# Designing a minibinder for a PTS EIIA domain

A tryptophan on a β-strand is the landmark of this binding site, with charged helices and loops around it. The target is a PTS EIIA type-4 domain-containing protein from Lentilactobacillus, and the binder has 63 residues. All structures and binding effects here are computed estimates, untested by experiment.

Target sequence: MISILVASHGRLSEEIVKTSEMIAGKQAQISWLSLDPNDGIDSLQAKYNKALTVFTEHHDVLIFTDMWGGSPFEAAGRIVADNPKHIALIGGVNLPILLEAFVSRKTSLTNLVDHLMSVSKNAIRQFKLSENHEGI

Starting binder: MTKREKLIKAKEEFFEYNERAEEEEGEPEEEQDENEDIGVRKLSPEGEALLDKFLDALEEYFQ

The predicted pose of the binder on its target:
Amino acid sequence: MISILVASHGRLSEEIVKTSEMIAGKQAQISWLSLDPNDGIDSLQAKYNKALTVFTEHHDVLIFTDMWGGSPFEAAGRIVADNPKHIALIGGVNLPILLEAFVSRKTSLTNLVDHLMSVSKNAIRQFKLSENHEGI
Amino acid sequence: MTKREKLIKAKEEFFEYNERAEEEEGEPEEEQDENEDIGVRKLSPEGEALLDKFLDALEEYFQ
Repeated sequence: MISILVASHGRLSEEIVKTSEMIAGKQAQISWLSLDPNDGIDSLQAKYNKALTVFTEHHDVLIFTDMWGGSPFEAAGRIVADNPKHIALIGGVNLPILLEAFVSRKTSLTNLVDHLMSVSKNAIRQFKLSENHEGI
Repeated sequence: MTKREKLIKAKEEFFEYNERAEEEEGEPEEEQDENEDIGVRKLSPEGEALLDKFLDALEEYFQ
């Protein structure tokens, strides 16, 4: 089972995990991390490494950050660079994508990431009315 | 049992566990560090086994 770490500015990571669990049920191998972007990059990496210690076994990990870019995302990129076979990073998270991750965790890390990228374009869509009508 | 029937049963058992746990003991336990920067969800051994069974059934159904 792929372990999942969600990191964010403020409490967004905690709240999105808990909201996802309201829908998909309480999860195992899930952690949330609040980061202060005013910390130095080494301090942010230390927080990631500490958060990763909560995962007890067999450790392919998918990290979500709340957004692409910035120091929290860069620090996560360094974590991946130190262990690229076993840790992946997705910059950006929303409720549909996190729910999909929860129900697809019994796969390889590569397959999980590929699956999430394939469905991500449907997670945010403009509602459009059908305008197919005759005689107007 | 069909793959669909196995999935439905495993889902029902997992969600029934979640409901029982909330009614009897409140929310499943979570841990946070001293600074509240890091949190983790903890499940009972029963909850972990039921989650694992549900996720296995999902993977089988959607293969």

Each mutant is made from, and compared with, the parent, meaning the best design so far. Edits always refer to the binder.

## 1. F14I/L58T

Problem: Is the F14I/L58T mutant predicted to bind more strongly?

Solution: No, it appears to bind far more weakly, and cannot be placed reliably on the target. In the parent, Phe14 in helix 1 rests on target Gly25, and Leu58 in helix 2 meets target Val103. Shrinking both side chains probably weakens these nonpolar contacts.

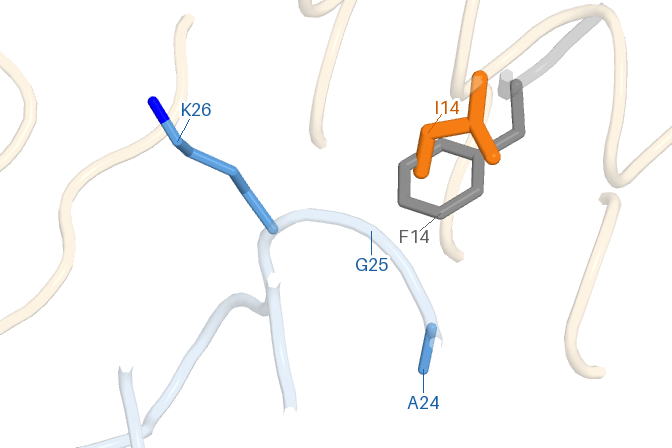
F14I near target Ala24, Gly25 and Lys26, with the old side chain gray, the new one orange and target residues blue. Each close-up shows one of several predicted models, with close polar atoms joined by dashes; the text follows the consensus of the predictions, so the two can differ.

## 2. D33F/G39D

Problem: After D33F/G39D, does predicted binding go down?

Solution: Yes, sharply, and no convincing complex emerges. Phenylalanine cannot replace the salt bridge from binder loop residue Asp33 to target Lys50. Binder Gly39, in strand 2, pairs with the backbone of target Trp32, where an added side chain may not fit.

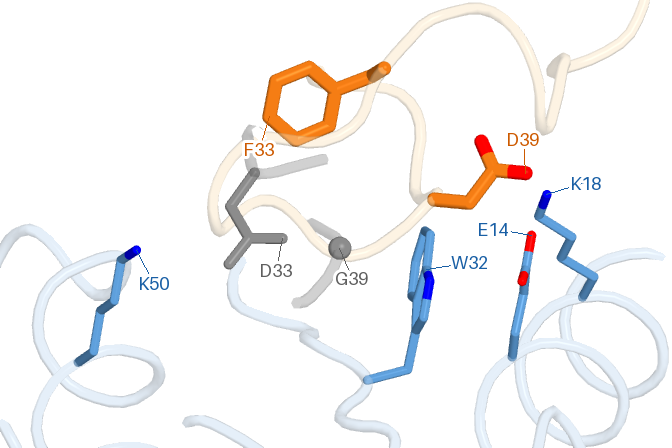
G39D and D33F laid onto the parent's pose, with target Glu14, Lys18, Trp32 and Lys50.

## 3. E30I/I38V

Problem: If E30I/I38V were made, would binding suffer?

Solution: No, it is predicted to improve, and this mutant becomes the parent. In binder strand 1, Glu30 touches target Trp32 and pairs with target Lys18, but lies near the target's negative Glu14. Ile30 keeps only the tryptophan contact, so shedding the repulsion may outweigh losing the salt bridge. In strand 2, Val38 trades target Leu33 for Lys47 while keeping Lys50 and Ala51. Either edit could be responsible.

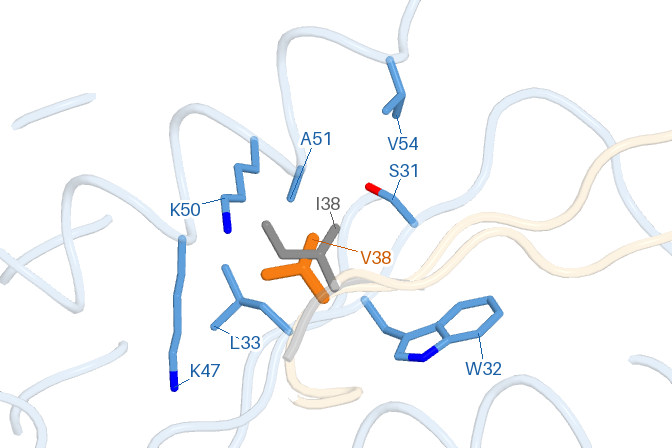
I38V among target Leu33, Lys47, Lys50 and Ala51.

## 4. K11M/E22D/V38I

Problem: How should K11M/E22D/V38I rank against the parent?

Solution: Far below it in predicted binding, with no dependable pose. In the parent's helix 1, Lys11 has no lasting target contact and Glu22 pairs with target Lys26. V38I restores a residue that the starting design accommodates, so the contacts do not explain so large a drop.

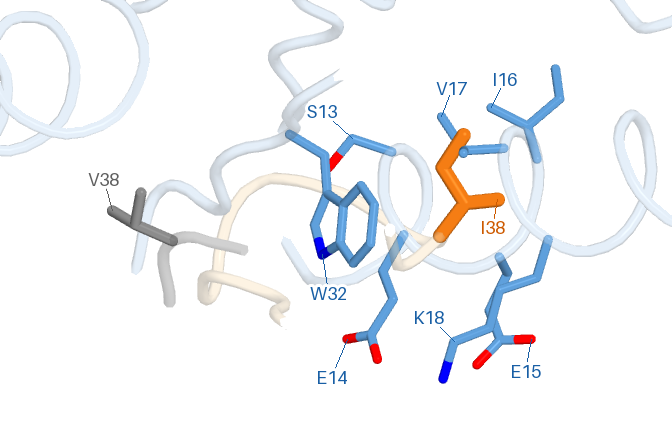
V38I laid onto the parent's pose, with target Glu14, Val17, Lys18 and Trp32.

## 5. E16A/L58I

Problem: How does E16A/L58I alter recognition of the target?

Solution: Predicted recognition is about the same, and the parent stays. Binder position 16, in helix 1, makes no steady contact before or after. Ile58 meets target Val103 as leucine does, consistent with an even hydrophobic swap.

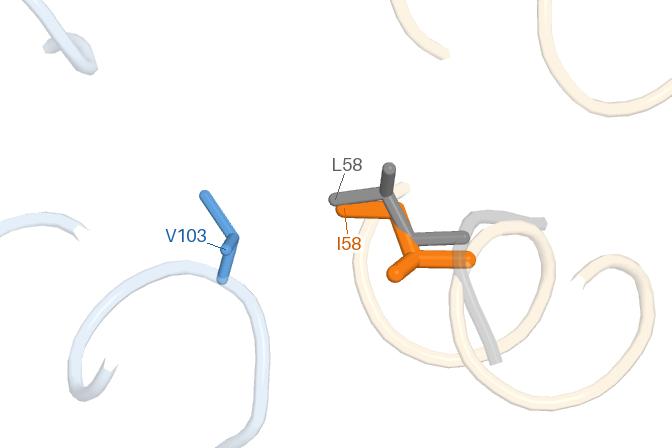
L58I beside target Val103.

## 6. E12K/E22D/Q32Y/V40Y

Problem: Weaker or stronger: the binder with E12K/E22D/Q32Y/V40Y?

Solution: Stronger, by prediction, and all four edits carry forward. In binder strand 1, Tyr32 keeps glutamine's hydrogen bond to target Glu14, packs against that residue and adds a bond to target Lys18. Tyr40, in strand 2, covers target Ser31 and Val54 as valine does. In helix 1, Asp22 preserves the salt bridge to target Lys26, while Lys12 has no steady partner. The tyrosines' broad rings plausibly help, though neither is tested alone.

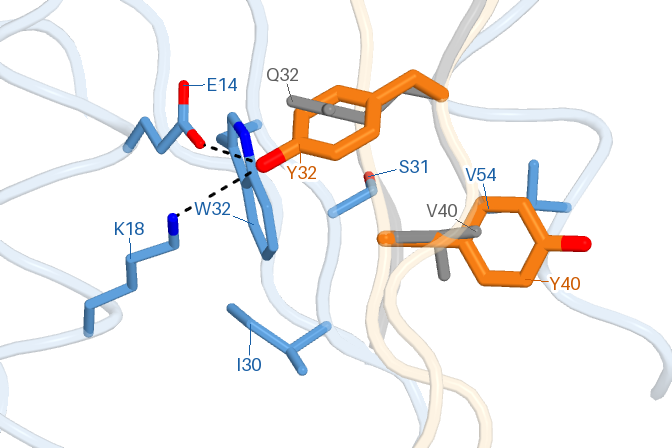
V40Y and Q32Y with target Glu14, Lys18, Ser31 and Val54.

## 7. A21I/E59M

Problem: Is the A21I/E59M mutant predicted to bind more strongly?

Solution: No, it appears much weaker. In binder helix 2, Glu59 lies against target Lys106, which Met59 only grazes. Position 21 in helix 1 has no steady contact either way, and binder Asp37 loses a salt bridge to target Arg11. Reduced charge attraction may contribute, but hardly explains the size of the loss.

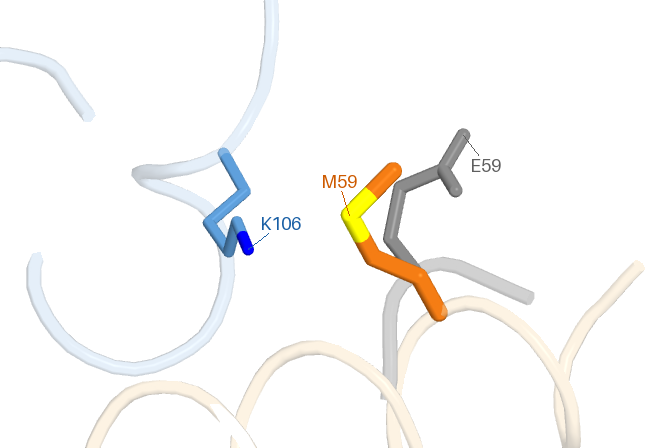
E59M beside target Lys106.

## 8. N18F/E27D/Y40F/L55T

Problem: Does predicted binding fall after N18F/E27D/Y40F/L55T?

Solution: Yes, steeply, and the binder shifts. In helix 1, Phe18 loses asparagine's hydrogen bond to the backbone of target Lys26. In helix 2, Thr55 gives up leucine's packing against target Met1, Val103 and Lys106, instead bonding to the Met1 backbone and touching target His59. Binder Phe40 keeps its partners and loop position 27 still has none, so N18F and L55T are the likelier causes.

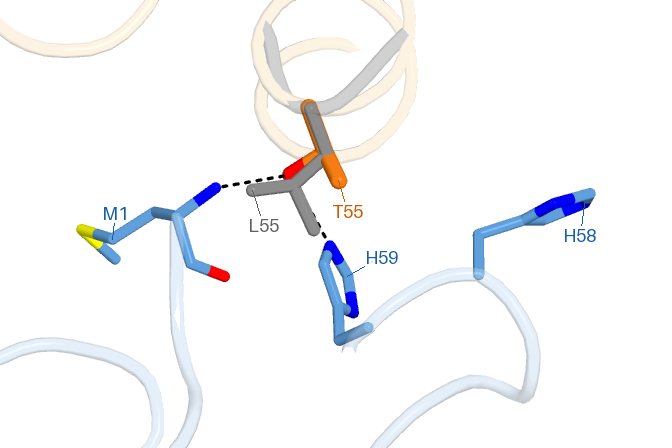
L55T with target Met1, His58 and His59, the parent laid onto the new pose.

## 9. F14H/Y40I/R41H/D52L

Problem: Would binding suffer with F14H/Y40I/R41H/D52L?

Solution: Yes, it is predicted to suffer. Two salt bridges disappear: binder Arg41 in strand 2 with target Glu21, and binder Asp52 in helix 2 with target Lys106. Ile40 also loses target Ser31. In return, His41 hydrogen-bonds to target Glu21 and Trp32, His14 bonds to the backbone of target Lys26, and Leu52 touches target Met1 and Lys106. These new contacts apparently fail to compensate.

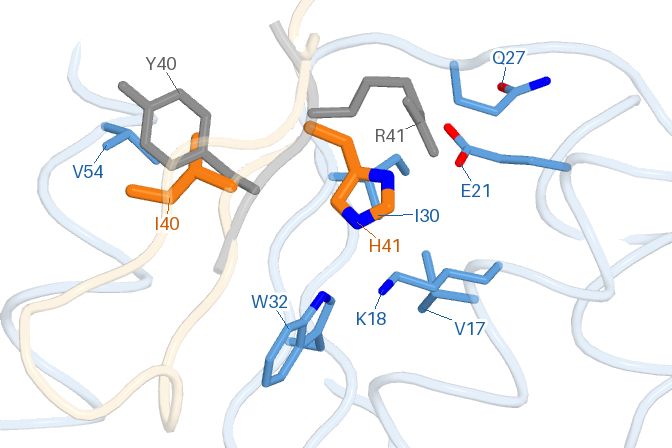
R41H and Y40I with target Val17, Glu21, Ile30, Trp32 and Val54.

## 10. Y40R/D52G/E59W

Problem: Where should Y40R/D52G/E59W rank against the parent?

Solution: Far lower in predicted binding, without a credible complex. The edits remove two acids beside target Lys106 and put a charge where binder Tyr40 covers the target's nonpolar Val54. Glycine may also loosen helix 2.

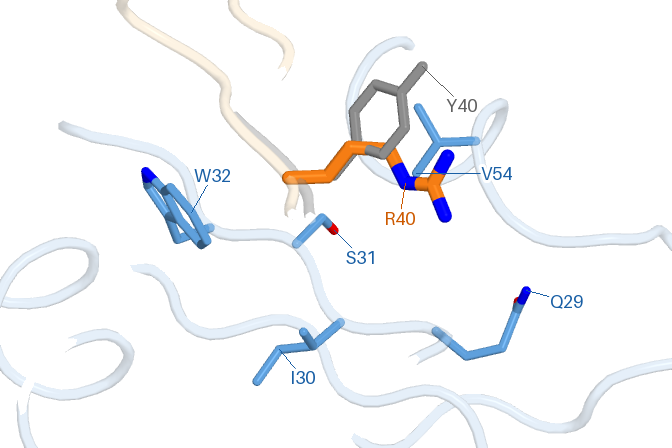
Y40R with target Ser31, Trp32 and Val54.

## 11. N18D/V38I/D56N

Problem: What does N18D/V38I/D56N do to recognition?

Solution: Predicted recognition worsens greatly, leaving the binder's placement uncertain. In the parent, Asn18 bonds to the backbone of target Lys26, and Asp56 in helix 2 pairs with target Lys106. Swapping amide and acid removes a hydrogen-bond donor at the first and a charge at the second. Either could matter, as could extra bulk at position 38.

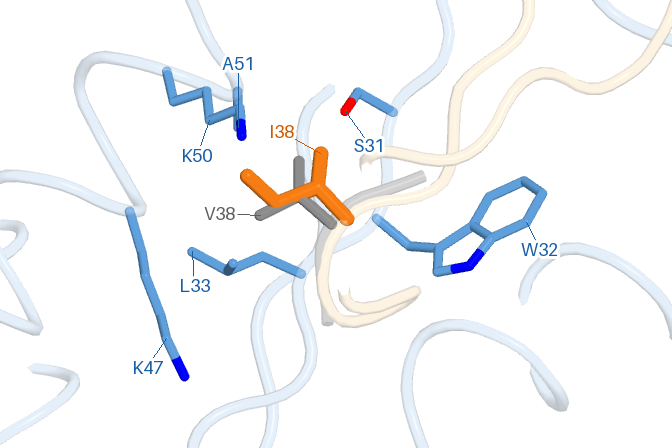
V38I with target Leu33, Lys47, Lys50 and Ala51.

## 12. E29G/F54Y/L58I

Problem: Weaker or stronger: the binder with E29G/F54Y/L58I?

Solution: Stronger in the model, making this the new parent. In helix 2, Tyr54 just brushes target Ala24, whereas phenylalanine has no steady contact, and Ile58 stays on target Val103. Binder loop position 29 has no partner before or after, though glycine might ease the turn. The contacts offer no clear explanation.

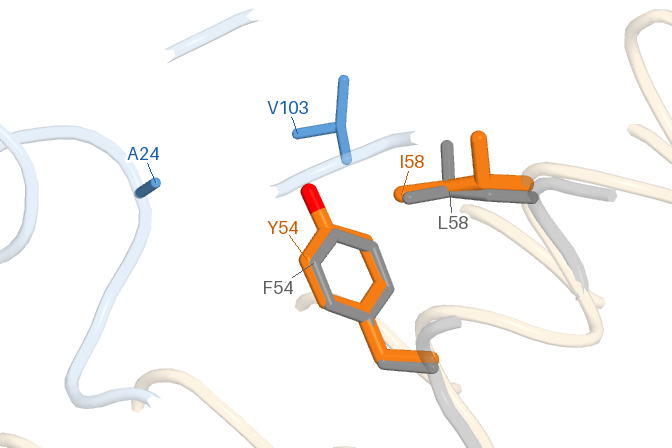
L58I and F54Y with target Ala24 and Val103.

## 13. I30A/N35T/G39A/L55R

Problem: Is the I30A/N35T/G39A/L55R mutant predicted to bind more strongly?

Solution: No, far more weakly, and no trustworthy pose is found. Binder Ala30 offers target Trp32 less surface, Ala39 may crowd the strand pairing, and Arg55 brings positive charge toward target Met1, Val103 and Lys106. The parent's loop residue Asn35 scarcely reaches target Arg11, so its edit may matter less.

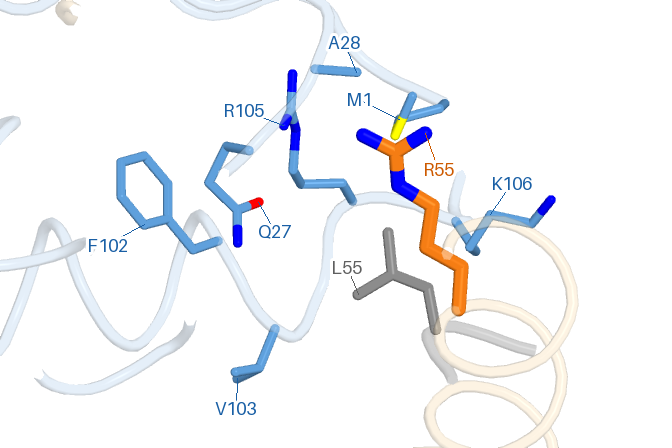
L55R laid onto the parent's pose, with target Met1, Val103 and Lys106.

## 14. F15L/D22E/D37G/R41A

Problem: After F15L/D22E/D37G/R41A, does predicted binding drop?

Solution: Yes, by a wide margin. Binder Gly37, in the loop, and Ala41 keep their backbone hydrogen bonds but lose salt bridges to target Arg11, Lys47 and Glu21. Glu22 no longer holds target Lys26. In helix 1, Phe15 spans target Ile23, Ala24 and Gly25, whereas leucine only skims Gly25. Backbone pairing alone seems insufficient.

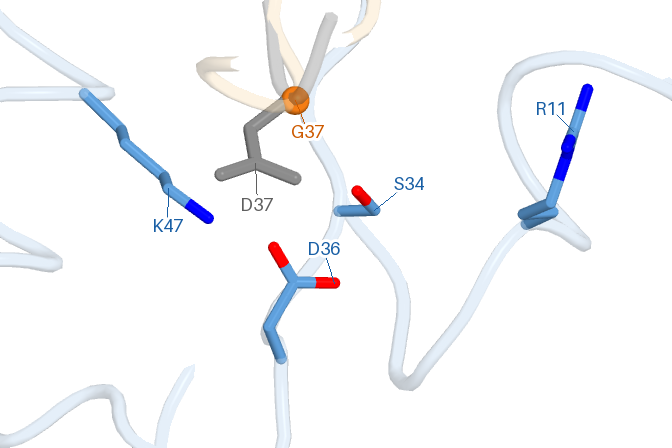
D37G with target Arg11, Ser34, Asp36 and Lys47.

## 15. I30P/E59R

Problem: If I30P/E59R were made, would binding suffer?

Solution: Yes, it is expected to weaken. Pro30 still touches target Trp32 and Arg59 still touches target Lys106, so no lost contact accounts for it. Proline may distort strand 1, and arginine may be repelled by the lysine.

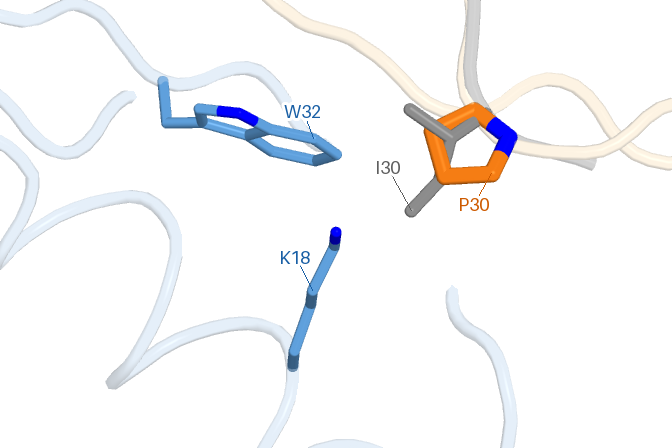
I30P beside target Lys18 and Trp32.

## 16. Y40M/L43F/D52N

Problem: How should Y40M/L43F/D52N rank against the parent?

Solution: Far below it in predicted binding. Met40 retains target Ser31 and Val54, and loop residue Phe43 retains target Lys26, Gln27 and Ala28. Asn52 reduces the salt bridge with target Lys106 to a hydrogen bond, and binder Phe15 loses target Ile23. The missing charge is a plausible, unproven contributor.

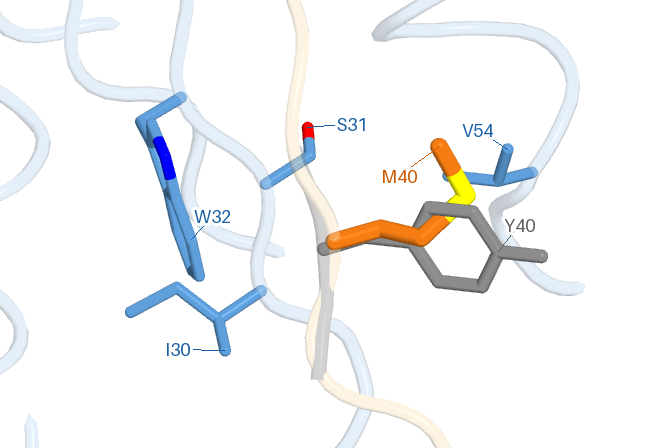
Y40M with target Ser31, Trp32 and Val54.

## What the target wants

The best design is mutant 12, predicted to bind far better than the start. It carries E12K/E22D/E29G/E30I/Q32Y/I38V/V40Y/F54Y/L58I.

Final binder: MTKREKLIKAKKEFFEYNERADEEEGEPGIEYDENEDVGYRKLSPEGEALLDKYLDAIEEYFQ

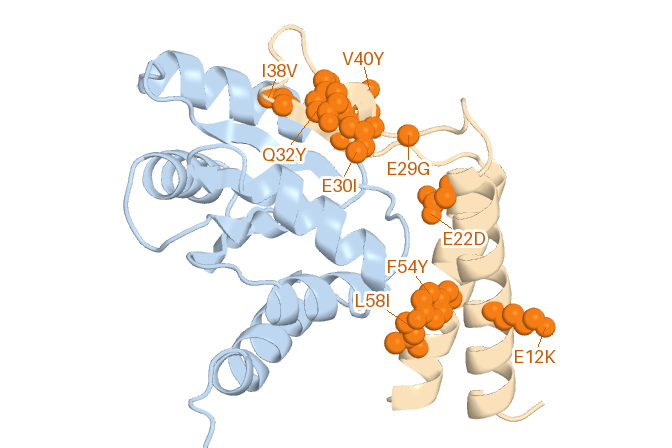
The final complex, with the target pale blue, the binder pale orange and side chains that differ from the start as orange spheres.

The predictions favor a binder that pairs with the target's strand, using the backbones of Asp37, Gly39 and Arg41 against target Ser34, Trp32 and Ile30. Around that pairing, they favor hydrophobic Ile30 on target Trp32, hydrogen-bonding Tyr32 at target Glu14, compact Val38 by target Ala51 and aromatic Tyr40 over target Val54.

On the target stretch from Ile23 to Ala28, the favored binder lays nonpolar Phe14, Phe15, Leu43 and Leu51, while its Asn18 and Asp22 hold target Lys26. Its helix 2 offers aliphatic Leu55 and Ile58 to target Val103, and acidic Asp52, Asp56 and Glu59 to target Lys106.

The predictions disfavor removing those acids or the charges at binder positions 33, 37 and 41, adding a side chain at 39, placing proline at 30, and making 55 or 58 polar. Because every mutant combines edits, each of these single-position preferences remains an inference.